Target, a YwqK family antitoxin from Verrucomicrobiota: MKSLLVFFLMTSLPLLGAETKEVAIKSLQKRGEAGKQRHYLPDQNTPFTGKAVAYWHGGQKMTEISYKDGKRDGTKFHWYETGGKLSEINYKDGKHHGPLIAWNEFGQLRRKGTHVDGQMDGIWRNWYKGGQKENEATYIDGLMGTAIVWTPAGERCPETKVEDGNGIMVRYTEGGWPWLRITYRHGKMTGWRHFPPPPEEKSGPGEVTSVSPPPFQPFRLYCSSISLRPLRRL

Starting nanobody: QLQLVESGGGLVQAGGSMRLSCAASRNIENYIMGWHRQAPGKQRELVAKILGDVPNYADSVKGRFTISRDNTKNTVYLQMNSLKVEDTAVYYCAAEHISDEYEYWGQGTQVTVSS

The predicted pose of the binder on its target:
């Protein structure tokens, strides 16, 4: 009995000690040909398996990525600086695979869907701030089949009609103004254009500094009228 | 948190070609990427934008300029052919995320076309 217990414990210890290594994201090196690259630690010839992390300046975890054999495999997490979850994105063998969920800083859903073998699959949903559904689209092997869009006021967008992968999808700002018109053919985007910009443009001449966006910024501010008009150009 | 850095500008003779690059600090797959330019004494104007693999061009550059992207390198390109003196400007890389309205801008790169 005692020798069997000791043997059992000894055979179990290696499995219990095989914890996933955690490293800084910036310490990983990509090696190999484009499209076949794997991630490695410096001075190692075997691809990295473990977790790679990055932190906000104040010490809150910002990103955690799981790797297996130098490729993303498992869940990728992102957090807001306040500690709220921003997203969970699943990978297998370096490709998106399984659920994708994203939240705003208040913990409300922003986006939800699934990938299969790197491709969007099934029902995908997006929400405005405050919980109103923005759109619901279906995908088969990464090709859009259908799309439905609502305004922030909850009204069905009459111009959005995608059936069997063909048609038009219109997207709205948080203020209720249409801003992006997308054309699909055979499940793929084949054209797009903006609607007219808002009456007051916030971008000025000479703005050259790249900056991080503030959290929870609203979509572009537009006039409250929802009107489809011919674009200024083709 | 998206940072954009342009490169590839400089001096070129009229009729010549030049390629600008814009390196992004993270994945650009879900962005409308674009190039704008500002000539001395003029307002900044759109040159080209791309969403996915679908480009849009200003009329003044159609047929001469090509915007493209390489998502594996987080980089967008502007291939400029048949350059004219009127193309002289500071060229800026810009990005718009398709799920929000935040705009990101690079610091610009000078393109000078001599006659």
């Amino acid at each position: 009995m005692k020798s069997l217990l000791v043997f059992f414990l000894m055979t179990s210890l290696p499995l219990l000690g095989a914890e996933t290594k955690e490293v800084a994201i910036k310490s990983l090196q990509k090696r190999g040909e484009a499209g076949k690259q794997r991630h490695y630690l410096p001075d190692q010839n075997t691809p990295f398996t473990g977790k790679a992390v990055a932190y906000w300046h104040g010490g809150q975890k910002m990103t955690e990525i799981s790797y297996k054999d130098g490729k993303r495999d498992g869940t990728k997490f992102h957090w807001y600086e306040t500690g709220g979850k921003l997203s969970e994105i699943n990978y297998k063998d370096g490709k998106h695979h399984g659920p994708l969920i994203a939240w705003n800083e208040f913990g409300q859903l922003r986006r939800k869907g699934t990938h299969v073998d790197g491709q969007m699959d099934g029902i995908w949903r997006n929400w405005y701030k405050g919980g109103q559904k923005e759109n619901e689209a279906t995908y088969i092997d990464g090709l859009m089949g259908t799309a439905i869009v609502w305004t922030p006021a909850g009204e069905r967008c009459p111009e959005t009609k995608v059936e069997d992968g063909n048609g038009i999808m219109v997207r709205y700002t948080e203020g209720g103004w249409p801003w992006l018109r997308i054309t699909y053919r055979h499940g793929k985007m084949t054209g797009w254009r903006h609607f007219p910009p808002p009456p007051e443009e916030k971008s000025g001449p000479g703005e050259v500094t790249s900056v991080s966006p503030p959290p929870f910024q609203p979509f572009r501010l537009y006039c409250s009228s929802i009107s489809l008009r011919p674009l200024r150009r083709l | 948190q998206l940072q954009l850095v342009e490169s590839g500008g400089g001096l070129v003779q009229a009729g010549g070609s030049m390629r600008l690059s814009c390196a992004a600090s993270r994945n650009i797959e879900n962005y409308i990427m674009g190039w704008h330019r500002q000539a001395p004494g003029k307002q900044r104007e759109l040159v080209a934008k791309i969403l996915g693999d679908v480009p849009n061009y200003a009329d003044s550059v159609k047929g001469r300029f090509t915007i493209s992207r390489d998502n594996t390198k987080n980089t967008v390109y502007l291939q400029m052919n048949s350059l004219k003196v009127e193309d002289t400007a500071v060229y800026y890389c810009a990005a718009e995320h398709i799920s929000d309205e935040y705009e990101y801008w690079g610091q610009g790169t000078q393109v000078t076309v001599s006659s």

The site is a strand-rich surface with flanking loops. Nanobody CDR2 lies against target M189, T190, W192 and H194, CDR1 meets target W179 and W192, and CDR3 reaches target T173, F219 and R220. Numbering is sequential along each chain, and all substitutions are in the nanobody. Structures and binding outcomes alike are computational estimates, and none has been measured. Each variant is compared with its parent, the best design up to that point.

The first variant, S99F, replaces a CDR3 serine that grazes target R171. It is predicted to be harmful, and the parent stands. No reliable pose emerges, so contacts cannot explain the result.

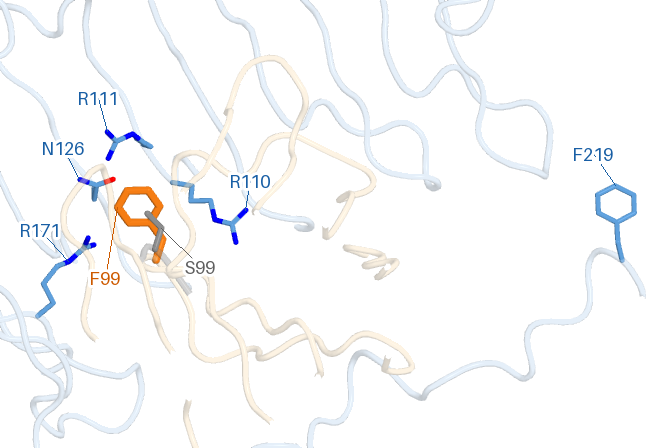
S99F with target R110, R111, N126, R171 and F219; close-ups show the old side chain in gray, the new in orange and target residues in blue. Here and below, any dashes link polar atoms that lie close in one sampled model; some don't hold up in repeat predictions, and the text doesn't count them.

H97G removes a CDR3 side chain in marginal contact with target W179. The variant is far superior by the score and becomes the parent. Glycine also only brushes W179, but the pose shifts: binder L51 now meets target L180 and I182, and binder E96 rests against target H194. Less bulk or greater backbone freedom may let these other residues settle.

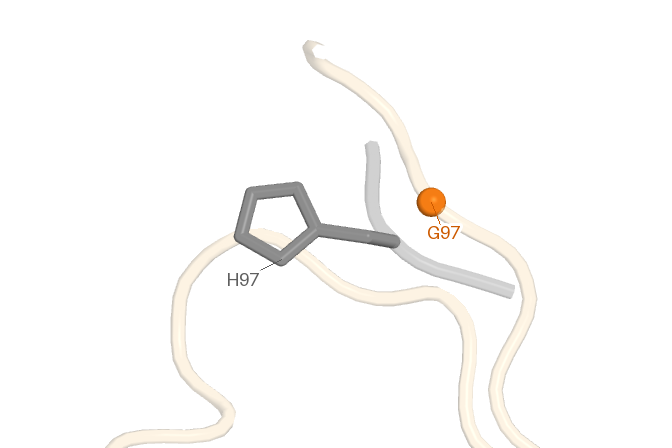
H97G, with no target residue near enough to draw.

E101K reverses the charge of a CDR3 residue that touches target T173 and E174 and hydrogen-bonds to the latter's backbone. It is predicted to boost binding and is carried forward. The lysine forms a salt bridge with target E134, bonds to the backbone of Y172 and lies along W179. Binder I98 gains a backbone hydrogen bond to target R171. A better match to nearby acidic groups probably outweighs the lysine's proximity to positive R171 and some packing lost elsewhere.

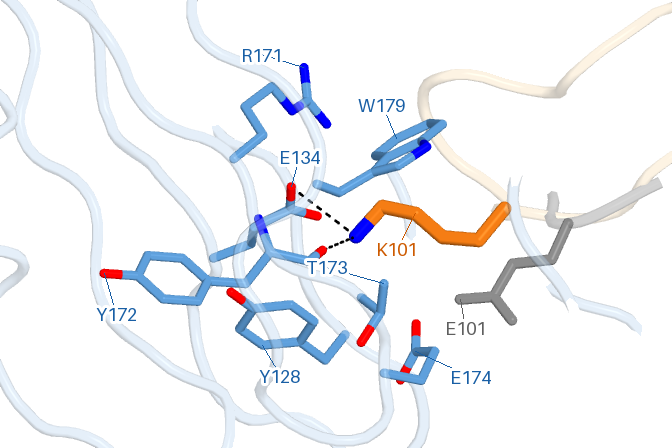
E101K among target E134, R171, Y172, T173, E174 and W179.

D100M and Y104D together alter CDR3, where D100 skims target R110 and Y104 has no stable partner. The pair is predicted to diminish binding sharply and is dropped. The methionine only grazes target W179 and the new aspartate finds no partner, while the bonds from binder I98 to target R171 and binder K101 to target E134 disappear. Either substitution could have displaced the loop.

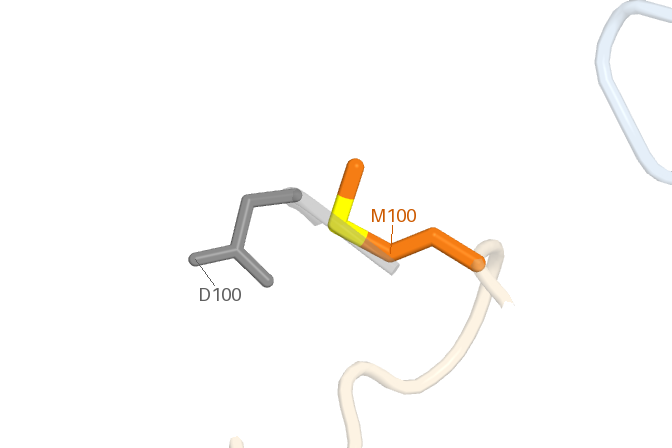
D100M, with the old binder laid onto the new pose and no target residue in range.

In CDR2, K49H and I50F replace a lysine lying against target W192 and H194 and an isoleucine that scarcely reaches W192. This variant is far inferior by the score and is set aside. Its pose is too uncertain to suggest a cause.

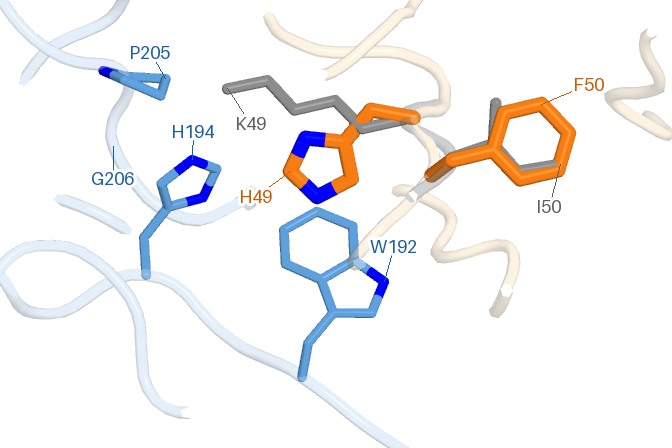
K49H and I50F laid onto the parent's pose, with target W192, H194, P205 and G206.

I98M is next combined with S99F. In the parent, I98 bonds through its backbone to target R171, while S99 touches target R110 and hydrogen-bonds to N126. The combination is predicted to be helpful, and both substitutions are kept. M98 retains the backbone bond and adds packing against target L180, F99 lies against target R110, R111 and N126, and binder K101 gains a salt bridge to target E174. Since S99F alone is unfavorable in the starting design, its effect may depend on M98 or on the earlier loop changes; neither substitution can be credited separately.

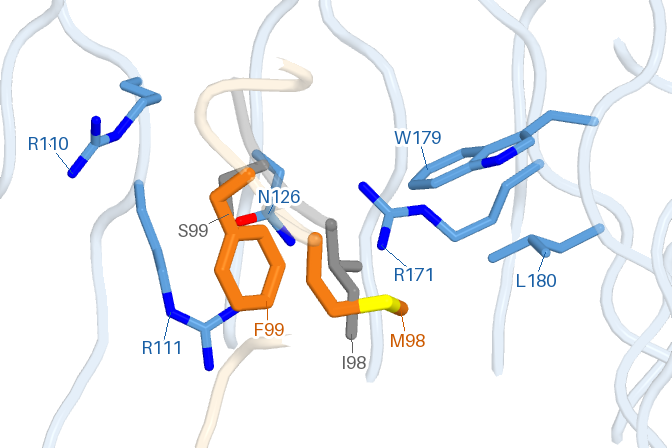
I98M and S99F with target R110, R111, N126, R171, W179 and L180.

Y104W enlarges a CDR3 ring that by now rests on target F216. The change is predicted to be harmless but offers no gain, so tyrosine stays. The tryptophan holds no persistent contact, suggesting that this packing contributes little.

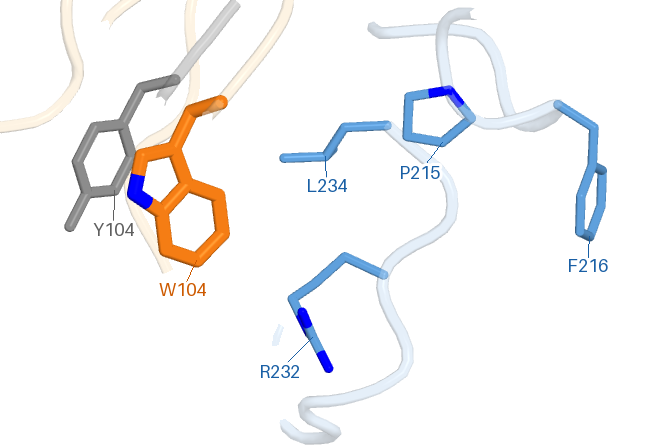
Y104W with target P215, F216, R232 and L234.

E96V removes a CDR3 carboxylate that hydrogen-bonds to target W179 and H194. By the score it is inferior, and glutamate is retained. Valine touches W179 but cannot bond to either ring's nitrogen, a likely reason for the loss.

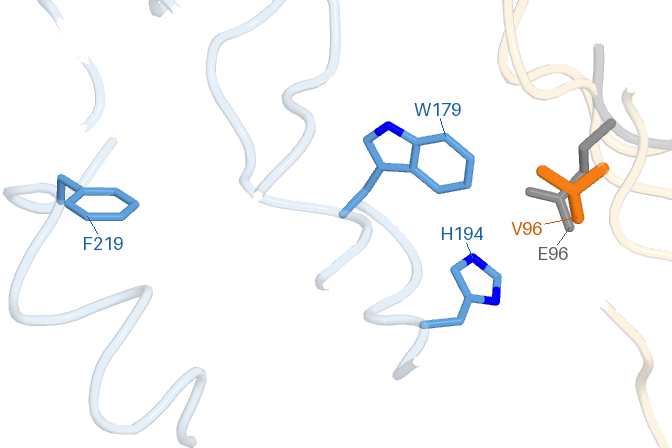
E96V beside target W179, H194 and F219.

D100W puts a large aromatic in place of the aspartate at the edge of target R110. It is predicted to be very harmful and is not kept. The tryptophan reaches target E174, but binder M98 loses its hold on target R171 and L180. As with the D100M pair, added bulk or lost charge may unsettle the loop.

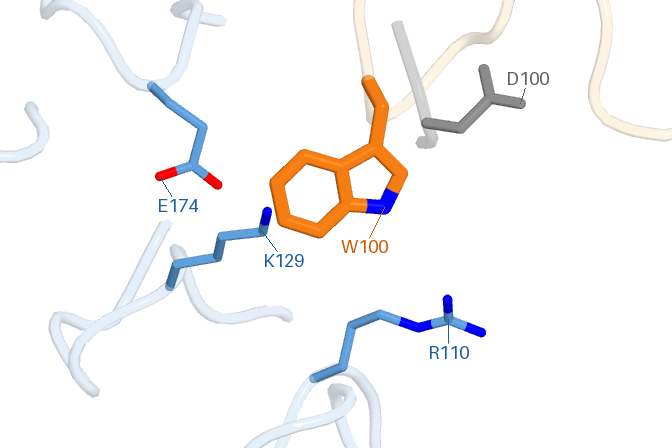
D100W with target R110, K129 and E174, the old binder laid onto the new pose.

R26Q and K49Q neutralize a CDR1 arginine that brushes target H78 and the CDR2 lysine against target W192 and H194. Predicted binding is essentially unchanged, and the parent remains. Q26 has no lasting contact and Q49 keeps only W192, so neither positive charge appears essential.

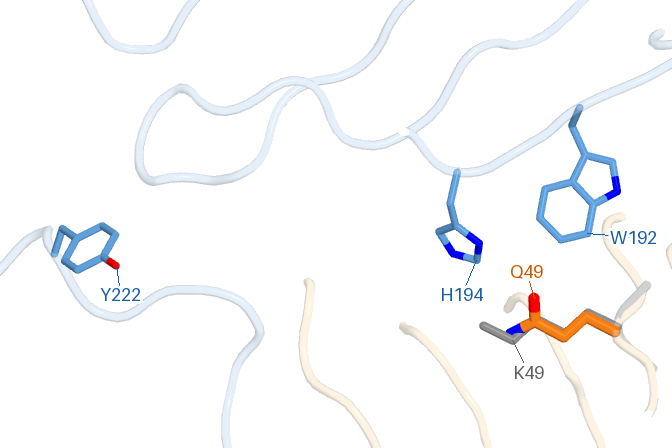
K49Q with target W192, H194 and Y222.

N56D is paired with Y104H. Binder N56, in CDR2, lies against target W192 and hydrogen-bonds to its backbone, while Y104 touches target F216. The variant is predicted to diminish binding and is discarded. Both new residues keep their packing, but the backbone bond vanishes, as does the bridge from binder K101 to target E174. Aspartate's lack of an amide donor may matter, though its effect is not isolated.

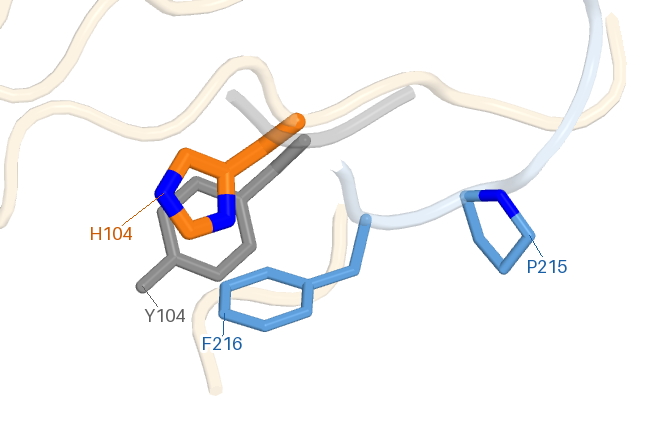
Y104H beside target P215 and F216.

L51F and F99W enlarge the CDR2 leucine on target M189 and W192 and the CDR3 phenylalanine on target R110, R111 and N126. The result is markedly inferior by the score, and neither is adopted. In a different pose, F51 adds target L180 and I182, whereas W99 keeps only R110. One or both rings may be too large for the parent's arrangement.

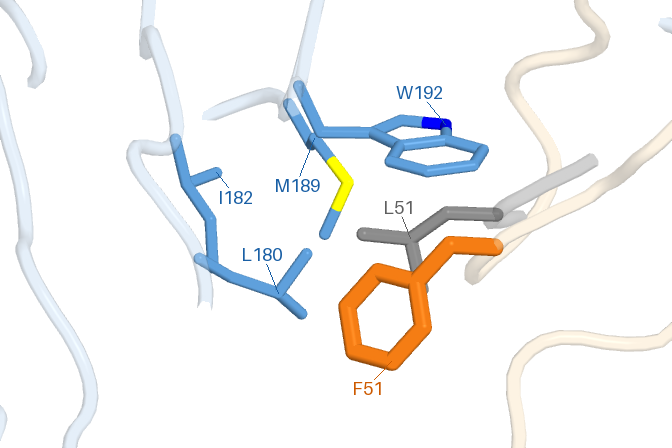
L51F with target L180, I182, M189 and W192.

E96L exchanges the glutamate bonded to target W179 and H194 for leucine. Predicted binding diminishes greatly, leaving the parent in place. Leucine touches both rings without hydrogen-bonding, and binder K101 loses its bond to target Y172. Together with E96V, this suggests that hydrophobic contact cannot replace the polar bonds here.

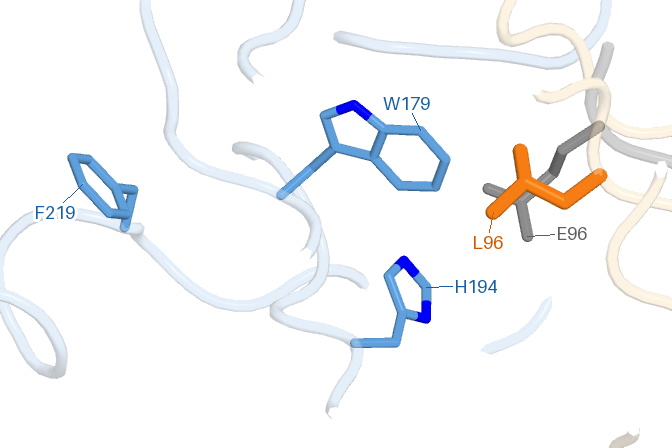
E96L with target W179, H194 and F219.

Combining N56D with E96L changes the residue bonded to the target W192 backbone and the one bonded to target W179 and H194. The pair is predicted to be strongly harmful and is dropped. All of those bonds are lost, with D56 hardly reaching W192 and L96 merely packing against the rings. E96L alone could account for a loss of this kind.

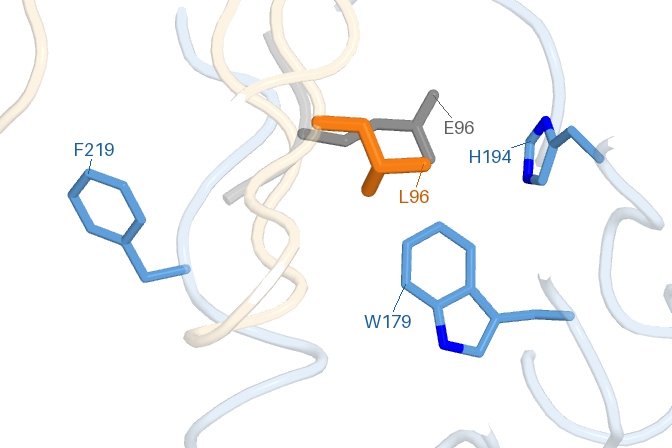
E96L in the double variant, with target W179, H194 and F219.

Y102V shortens a CDR3 tyrosine that hydrogen-bonds to target E105 and lies across target F216, Q217 and P218. It is far inferior by the score and is not retained. Valine finds no stable contact and the nanobody adopts another pose, suggesting that this position helps anchor the loop.

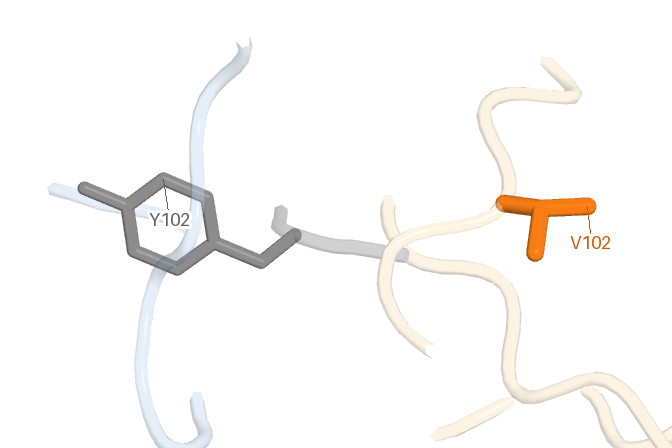
Y102V, with the old binder laid onto the new pose and no target residue close enough to show.

Y102D replaces the same tyrosine, the partner of target E105 and F216 through P218, with a small acid. It is predicted to be harmless, about level with the parent, which stays. The aspartate forms a salt bridge with target K129, and binder F99 gains a backbone hydrogen bond to target R110. These interactions may compensate for the missing ring in a way valine cannot.

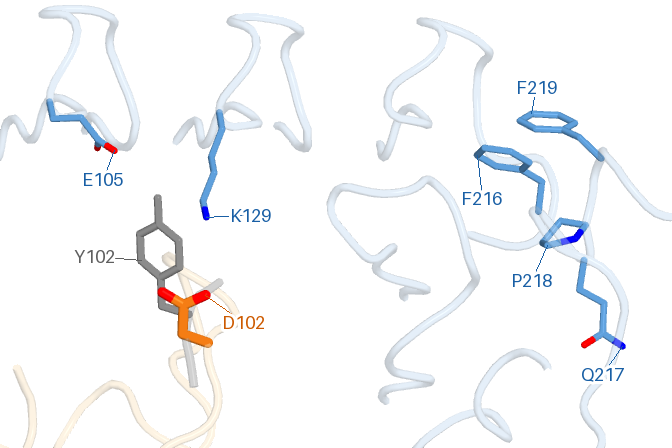
Y102D with target E105, K129 and F216 through F219.

The best design overall carries H97G, I98M, S99F and E101K. It is far superior to the start by the score, and its interface is predicted with confidence.

Final nanobody: QLQLVESGGGLVQAGGSMRLSCAASRNIENYIMGWHRQAPGKQRELVAKILGDVPNYADSVKGRFTISRDNTKNTVYLQMNSLKVEDTAVYYCAAEGMFDKYEYWGQGTQVTVSS

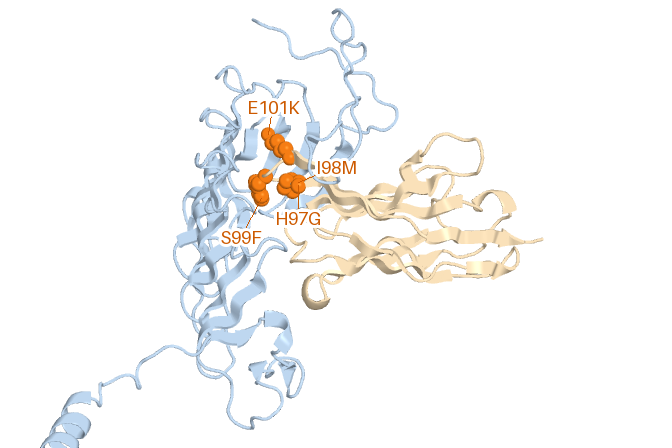
The final complex, with the target in pale blue, the nanobody in pale orange and side chains that differ from the start as orange spheres.

The predictions favor a binder that surrounds target W192 with aliphatic I32, L51 and V54, and bonds to it through the V54 backbone and the N56 amide. In CDR3 they favor glutamate at 96 for target W179 and H194, glycine at 97, and lysine at 101 for target E134 and E174. Binder M98 and F99 are favored as a pair, covering target L180 and the patch around R110. Position 102 appears to need a partner, reached either by tyrosine at target E105 and F216 through P218 or by aspartate at target K129, while binder E103 holds the target backbone at Q217 and R220.

Glutamines at binder 26 and 49, or tryptophan at 104, are tolerated. The predictions disfavor aliphatic residues at 96, valine at 102, and a bulky hydrophobe at 100, even though the aspartate there makes little direct contact. They also disfavor K49H with I50F, L51F with F99W, D100M with Y104D, and N56D with Y104H, without resolving each substitution's share.